Engineer: The target is a Bradyrhizobium response regulator, or possibly one domain of it.

Target sequence: MSNAVRVLVVEDEALICSFIEDALSDGGFEACSVHSGEAAMSTFRDGRKQCRALLTDVNLGDGISGWELARQVREITPGFPVVYMTSASAPDWKSQGVDGSLLIEKPFAPAQLAAAVSQLLDTGASLGRTTSPAMMGGGSEDRQRGGDPLWS

Starting minibinder, 89 residues: SEMLREMEESKKQLISYIEKGDLKSAKFTFIIFVYHFEDEIREGDKDANRYKKELMLALLRALLKDAKENGDERSIKIIERLIREVEAQ

Modelled complex:
Amino acid sequence: MSNAVRVLVVEDEALICSFIEDALSDGGFEACSVHSGEAAMSTFRDGRKQCRALLTDVNLGDGISGWELARQVREITPGFPVVYMTSASAPDWKSQGVDGSLLIEKPFAPAQLAAAVSQLLDTGASLGRTTSPAMMGGGSEDRQRGGDPLWS
Amino acid sequence: SEMLREMEESKKQLISYIEKGDLKSAKFTFIIFVYHFEDEIREGDKDANRYKKELMLALLRALLKDAKENGDERSIKIIERLIREVEAQ
Repeated sequence: MSNAVRVLVVEDEALICSFIEDALSDGGFEACSVHSGEAAMSTFRDGRKQCRALLTDVNLGDGISGWELARQVREITPGFPVVYMTSASAPDWKSQGVDGSLLIEKPFAPAQLAAAVSQLLDTGASLGRTTSPAMMGGGSEDRQRGGDPLWS
Repeated sequence: SEMLREMEESKKQLISYIEKGDLKSAKFTFIIFVYHFEDEIREGDKDANRYKKELMLALLRALLKDAKENGDERSIKIIERLIREVEAQ
């Protein structure tokens, strides 16, 4: 059994799912792919796949959107890492995106998918959740000193 | 229109990659097409959906040929089913 971190991938176009799976595999992740928001919720509630992050298209055809899917996932598991793939503008993400999520605008390079997941699992979600001094007992400020976020 | 020109350029590029045997680049070209025209496809734009179908079939037929050359019987059956489904749309 692989120790690769498993990512729940939600994309309604099967060939695009295959591309995303390949990109994540190249980045050292394993994908659990489903084609609708409802299938994603069923997979997440089941819990047997033990996914550590959600990578979802915002437009999932009929049914719930990626925005609503992420909110429902966060109701079950607060702080669950979320990456949105969308052609939607930044205002939609600011009003609809769950806290601490990342947005990848379409079209994107395959490496961006794995990088976004890594960022949330290693730094972004941790920084967003644990930078409060009251919660961690003396953490630093929530921004890095002059660093380029693409390289940290 | 400018949108039609962009769609035709994507098709030409995908076919060129298929002719070169570069199936990774052909897949990427299809993905970029679907994402770039995602709104038009979902809204039922006839040109966008026609080009999507054409690109998908061209790619699936190339992937089928590759699967047959490698004797990958599982992929052959899956791809043949997908082609029939796309053709029935």

What is the site like?

Analyst: Target L15, I16, F19, P107 and F108 form a hydrophobic patch, bordered by acidic E11, D12, E13, D22 and D57, plus N59 and K106. Binder helices 2 and 3 lie against it. All structures and outcomes here are computed estimates, unconfirmed by measurement.

Engineer: Would a K52->Y mutant of the binder lose grip?

Analyst: Yes, its predicted grip loosens. K52, on helix 3, forms a salt bridge with target E13, which neutral tyrosine cannot do. That may be the cost, though the mutant's placement is uncertain. The start remains the working design.

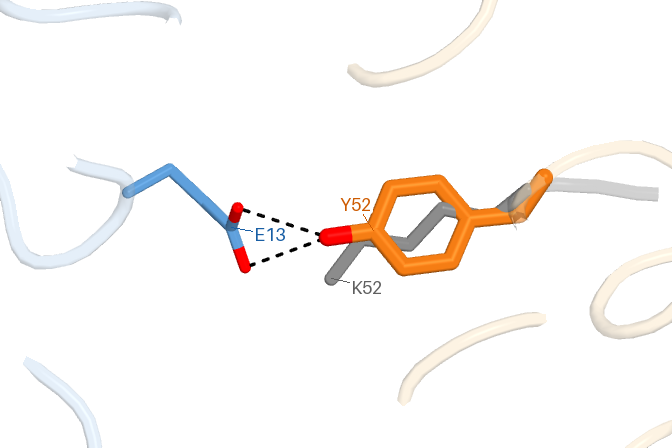
K52->Y beside target E13, with the old side chain gray, the new one orange and the target blue. These views use one predicted model apiece and draw its polar contacts as dashes; a bond that most other predictions lack is treated as absent in the text.

Engineer: I'm worried M56->F might wreck binding. Should I be?

Analyst: Yes, binding is predicted to worsen greatly. M56, also on helix 3, rests against target L15. No reliable pose emerges with phenylalanine; perhaps a rigid ring cannot fit where a flexible chain does.

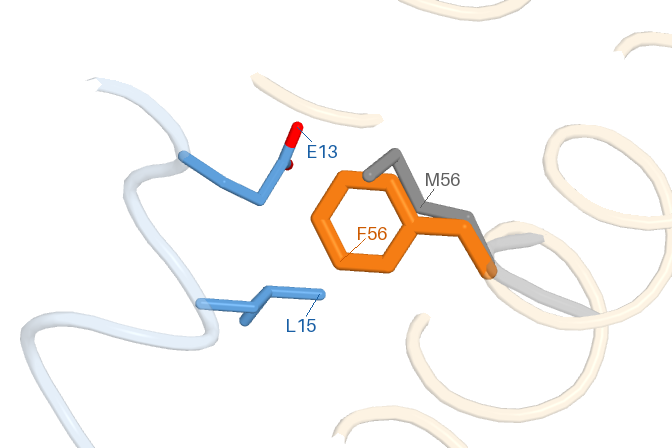
M56->F overlaid on the earlier pose, with target E13 and L15.

Engineer: Would K52->E + L59->F hurt the grip?

Analyst: Yes, modelled binding weakens sharply, with no dependable pose. Glutamate could repel target E13, lysine's former partner, while phenylalanine adds bulk on helix 3 where leucine only grazes target L15. Either could be responsible.

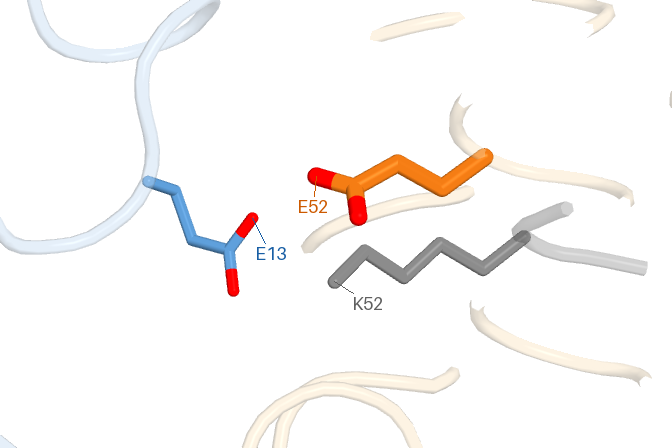
K52->E beside target E13.

Engineer: What is the expected outcome of D39->R?

Analyst: Probably unchanged binding. Neither side chain at this helix 2 position keeps a target contact, which may be why reversing the charge matters little.

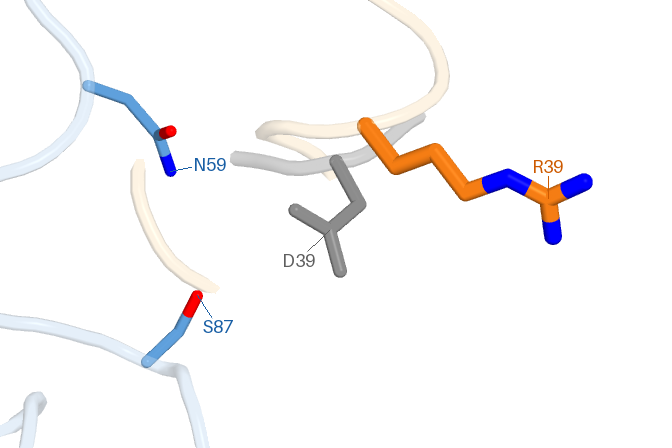
D39->R with target N59 and S87.

Engineer: If K27->Y were made, would the grip loosen?

Analyst: No, the predicted grip stays about the same. On helix 2, lysine just brushes target D22. Tyrosine lies against target L15 and F19 and hydrogen-bonds to the L15 backbone in a shifted pose, but these extra contacts bring no clear gain.

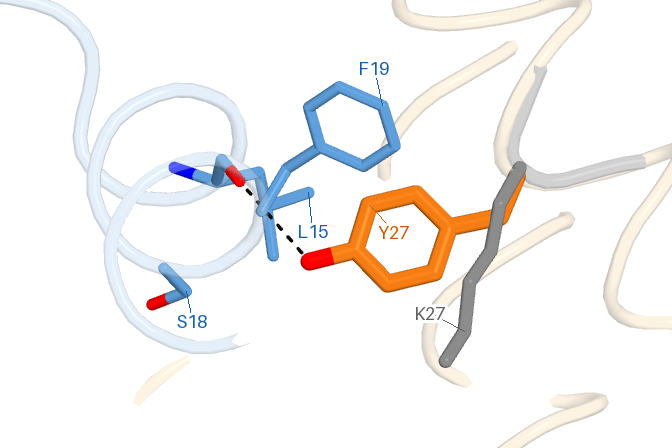
K27->Y with target L15, S18 and F19, the old binder overlaid on the new pose.

Engineer: Should I worry about I32->V?

Analyst: No, it seems to leave computed binding alone. The smaller valine, on helix 2, still meets target P107. Binder K24 gains a salt bridge to target D26 and binder F28 reaches target F108, without evident benefit. The working design is still the start.

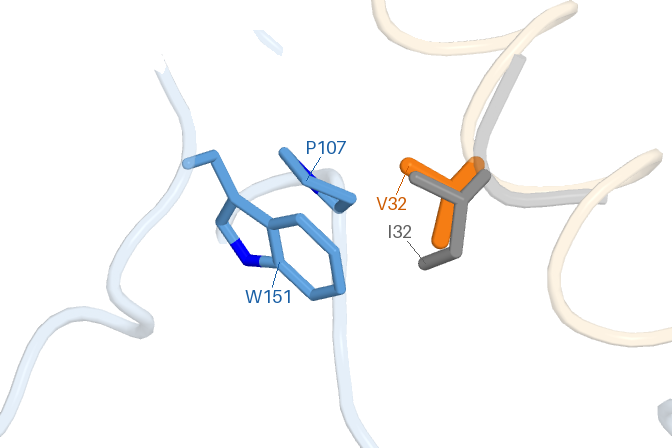
I32->V with target P107 and W151.

Engineer: Would K24->R + M56->K hurt the grip?

Analyst: No, predicted binding improves, and both enter the working design. K56 keeps methionine's contact with target L15 and adds a salt bridge to target E13: lysine offers both a greasy stem and a charged tip. On helix 2, R24 pairs with target D26, where K24 has no steady partner. The credit cannot be split from this mutant.

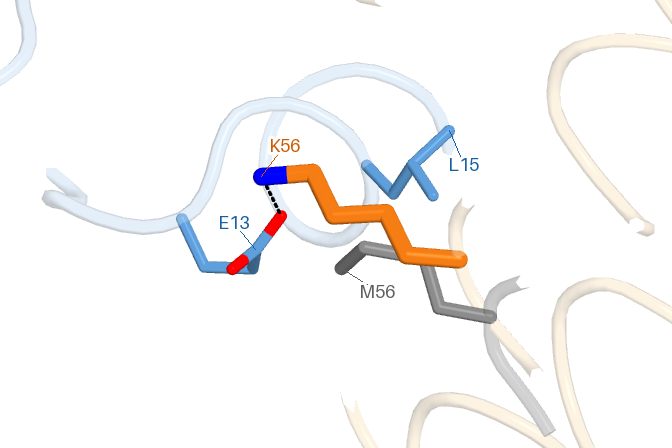
M56->K with target E13 and L15.

Engineer: What is expected of K52->R + K56->W?

Analyst: Probably much weaker binding, and the pose is unresolved. Both lysines pair with target E13. Arginine keeps the charge, while tryptophan removes it and brings a large ring beside target L15. Given M56->F, I suspect the tryptophan, though it isn't isolated.

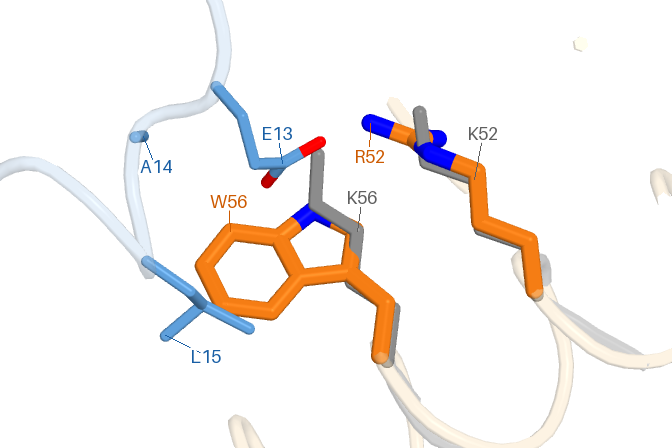
K52->R + K56->W overlaid on the earlier pose, with target E13, A14 and L15.

Engineer: Would an F28->S + L60->I mutant lose grip?

Analyst: No, the modelled grip is about the same. On helix 2, serine gives up phenylalanine's packing against target F19 and only skims target P110. On helix 3, isoleucine keeps leucine's contact with target L15. New polar links, from binder Y35 to target E11 and binder R42 to target D12, may offset the losses. Neither substitution is kept.

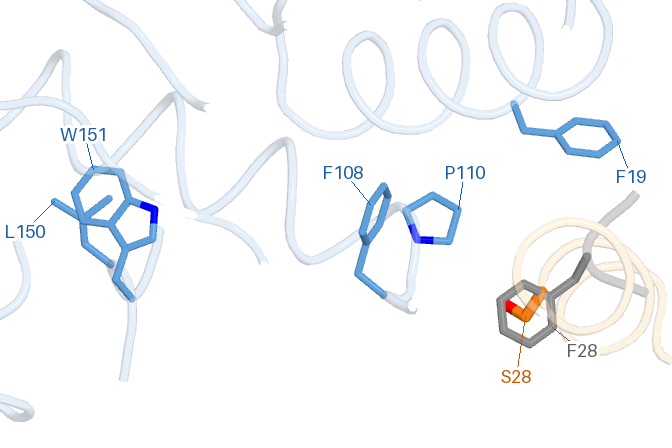
F28->S with target F19, F108 and P110.

Engineer: I'm worried R42->V might wreck binding. Should I be?

Analyst: Yes, predicted binding falls steeply, leaving no trustworthy pose. In the working design, this helix 2 arginine hardly reaches target N59, so its contacts don't explain the drop. It pairs with target D12 in some other variants, so its charge and reach may matter.

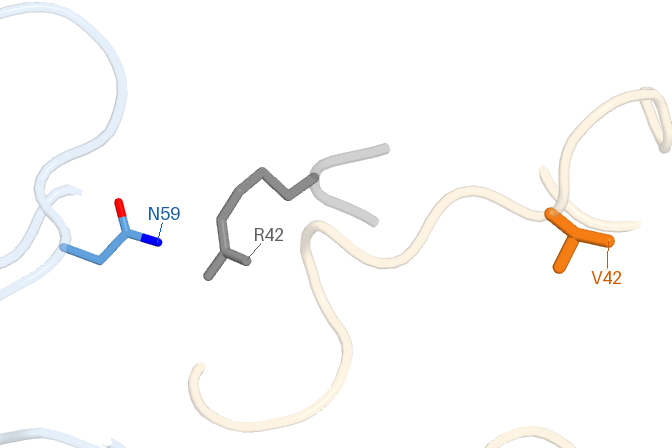
R42->V overlaid on the earlier pose, with target N59.

Engineer: Would K56->V hurt the grip?

Analyst: Yes, computed binding is far weaker. Valine still touches target L15 but loses the bridge to target E13, and binder L59 and L82 lose contact with target L15 and A14 respectively. A short, branched, neutral residue seems a poor fit.

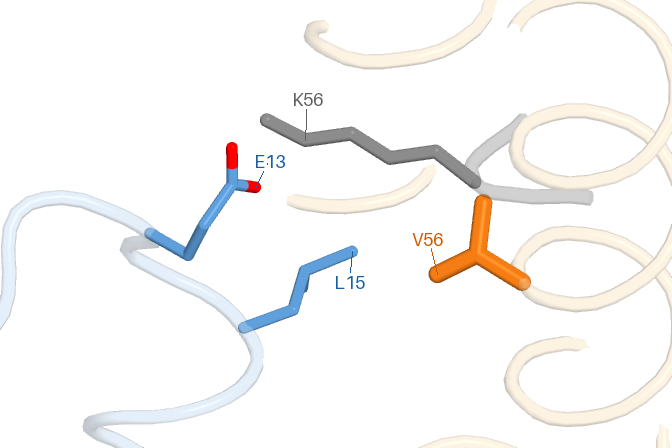
K56->V with target E13 and L15.

Engineer: What is the expected outcome of I32->A?

Analyst: Probably much stronger binding, so it joins the working design. Alanine retains the contact with target P107, but the pose shifts: binder F28 settles against target P107 and F108, and binder F30 against target I16, while binder R24 and K27 lose salt bridges. Less bulk may let helix 2 seat better. Valine, tried in the starting design, perhaps removes too little.

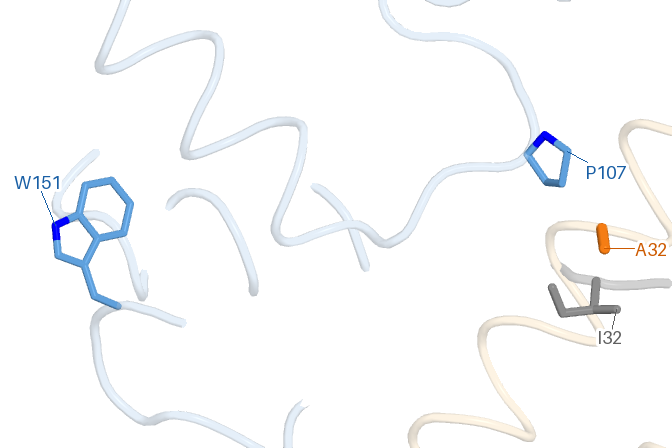
I32->A with target P107 and W151.

Engineer: If I78->R were made, would the grip loosen?

Analyst: No, it is predicted to tighten, and the substitution is kept. Isoleucine, on helix 4, has no lasting target contact. Arginine reaches across to lie against target S18 and form a salt bridge with target D22, plausibly extending the interface to that acidic edge.

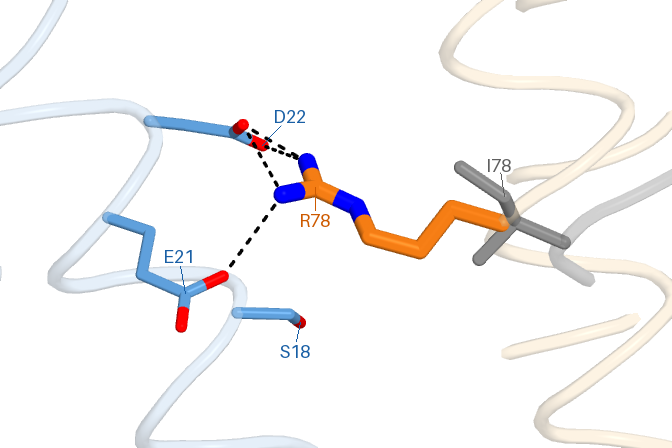
I78->R with target S18, E21 and D22.

Engineer: Should E38->R + K56->M worry me?

Analyst: No, predicted binding hardly moves, and neither is kept. Binder E38, on helix 2, pairs with target K106 but sits near the like-charged D57. Arginine reverses that, bridging target E11, D12 and D57 while facing K106's positive charge. Methionine holds target L15 but drops the E13 bridge. Gains and losses may cancel.

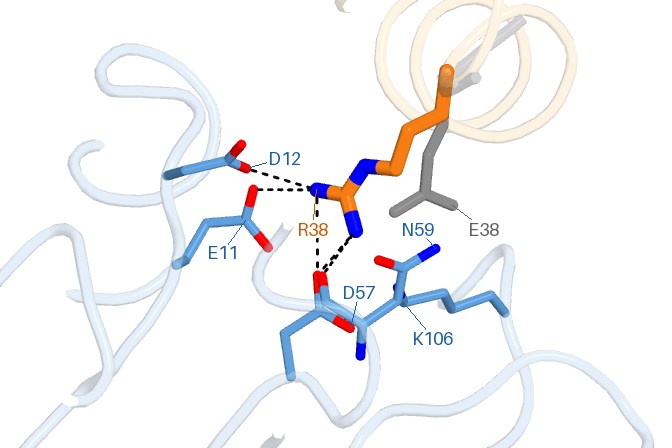
E38->R with target E11, D12, D57, N59 and K106.

Engineer: Would K56->F hurt the grip?

Analyst: Yes, modelled binding weakens greatly. The ring meets target L15 and F19, but the E13 bridge goes, and binder L60 comes off target L15. Since phenylalanine also fares far worse than neutral methionine, shape probably matters as well as charge.

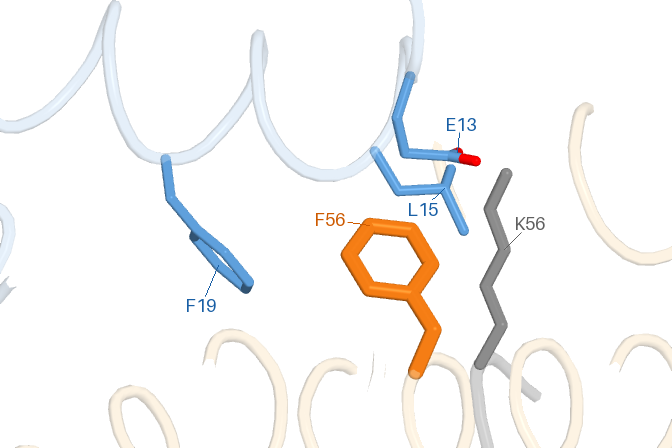
K56->F with target E13, L15 and F19.

Engineer: What is expected of R24->N + V34->N?

Analyst: Probably unchanged binding, so the working design stands. By now R24 only grazes target W151, leaving little to lose when asparagine makes no steady contact. On helix 2, N34 preserves valine's contact with target I16 and also touches target E13, suggesting room for a small polar residue.

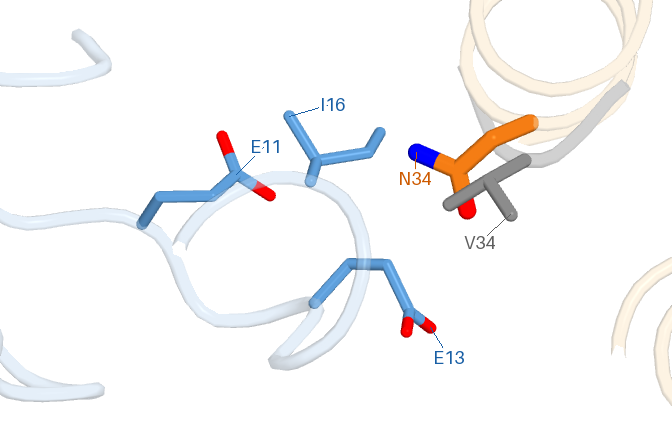
V34->N with target E11, E13 and I16.

Engineer: Which design comes out best overall?

Analyst: The start with K24->R + I32->A + M56->K + I78->R. It is predicted to bind far better than the start, with a confidently modelled interface.

Final sequence: SEMLREMEESKKQLISYIEKGDLRSAKFTFIAFVYHFEDEIREGDKDANRYKKELKLALLRALLKDAKENGDERSIKRIERLIREVEAQ

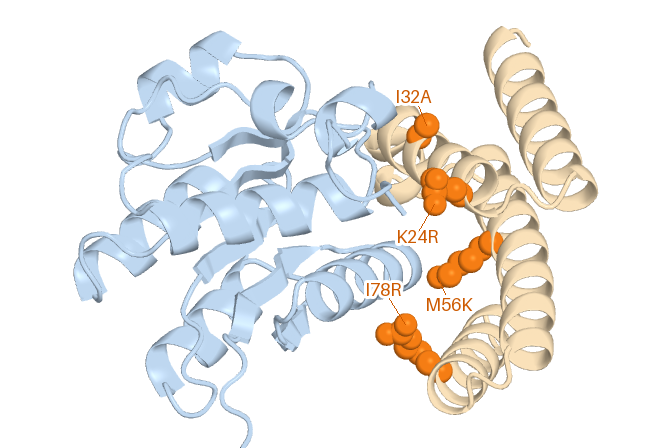
The final complex, with the target pale blue, the binder pale orange and side chains that differ from the start as orange spheres.

Engineer: So what does this target want from a binder?

Analyst: The predictions favor a hydrophobic center with positive charges around it. Binder F28, F30, I31 and Y35 on helix 2, with L59, L60 and L63 on helix 3, cover the target's hydrophobic patch. Position 32 does best with little alanine against target P107, while 24, 27, 28, 34 and 39 appear tolerant.

At the rim, they favor lysines at 52 and 56 for target E13, arginine at 42 by target N59, and arginine at 78 for target D22. They argue against removing the positive charge at 42 or 52, and against aromatic or short branched residues at 56, where a long, flexible side chain fits best.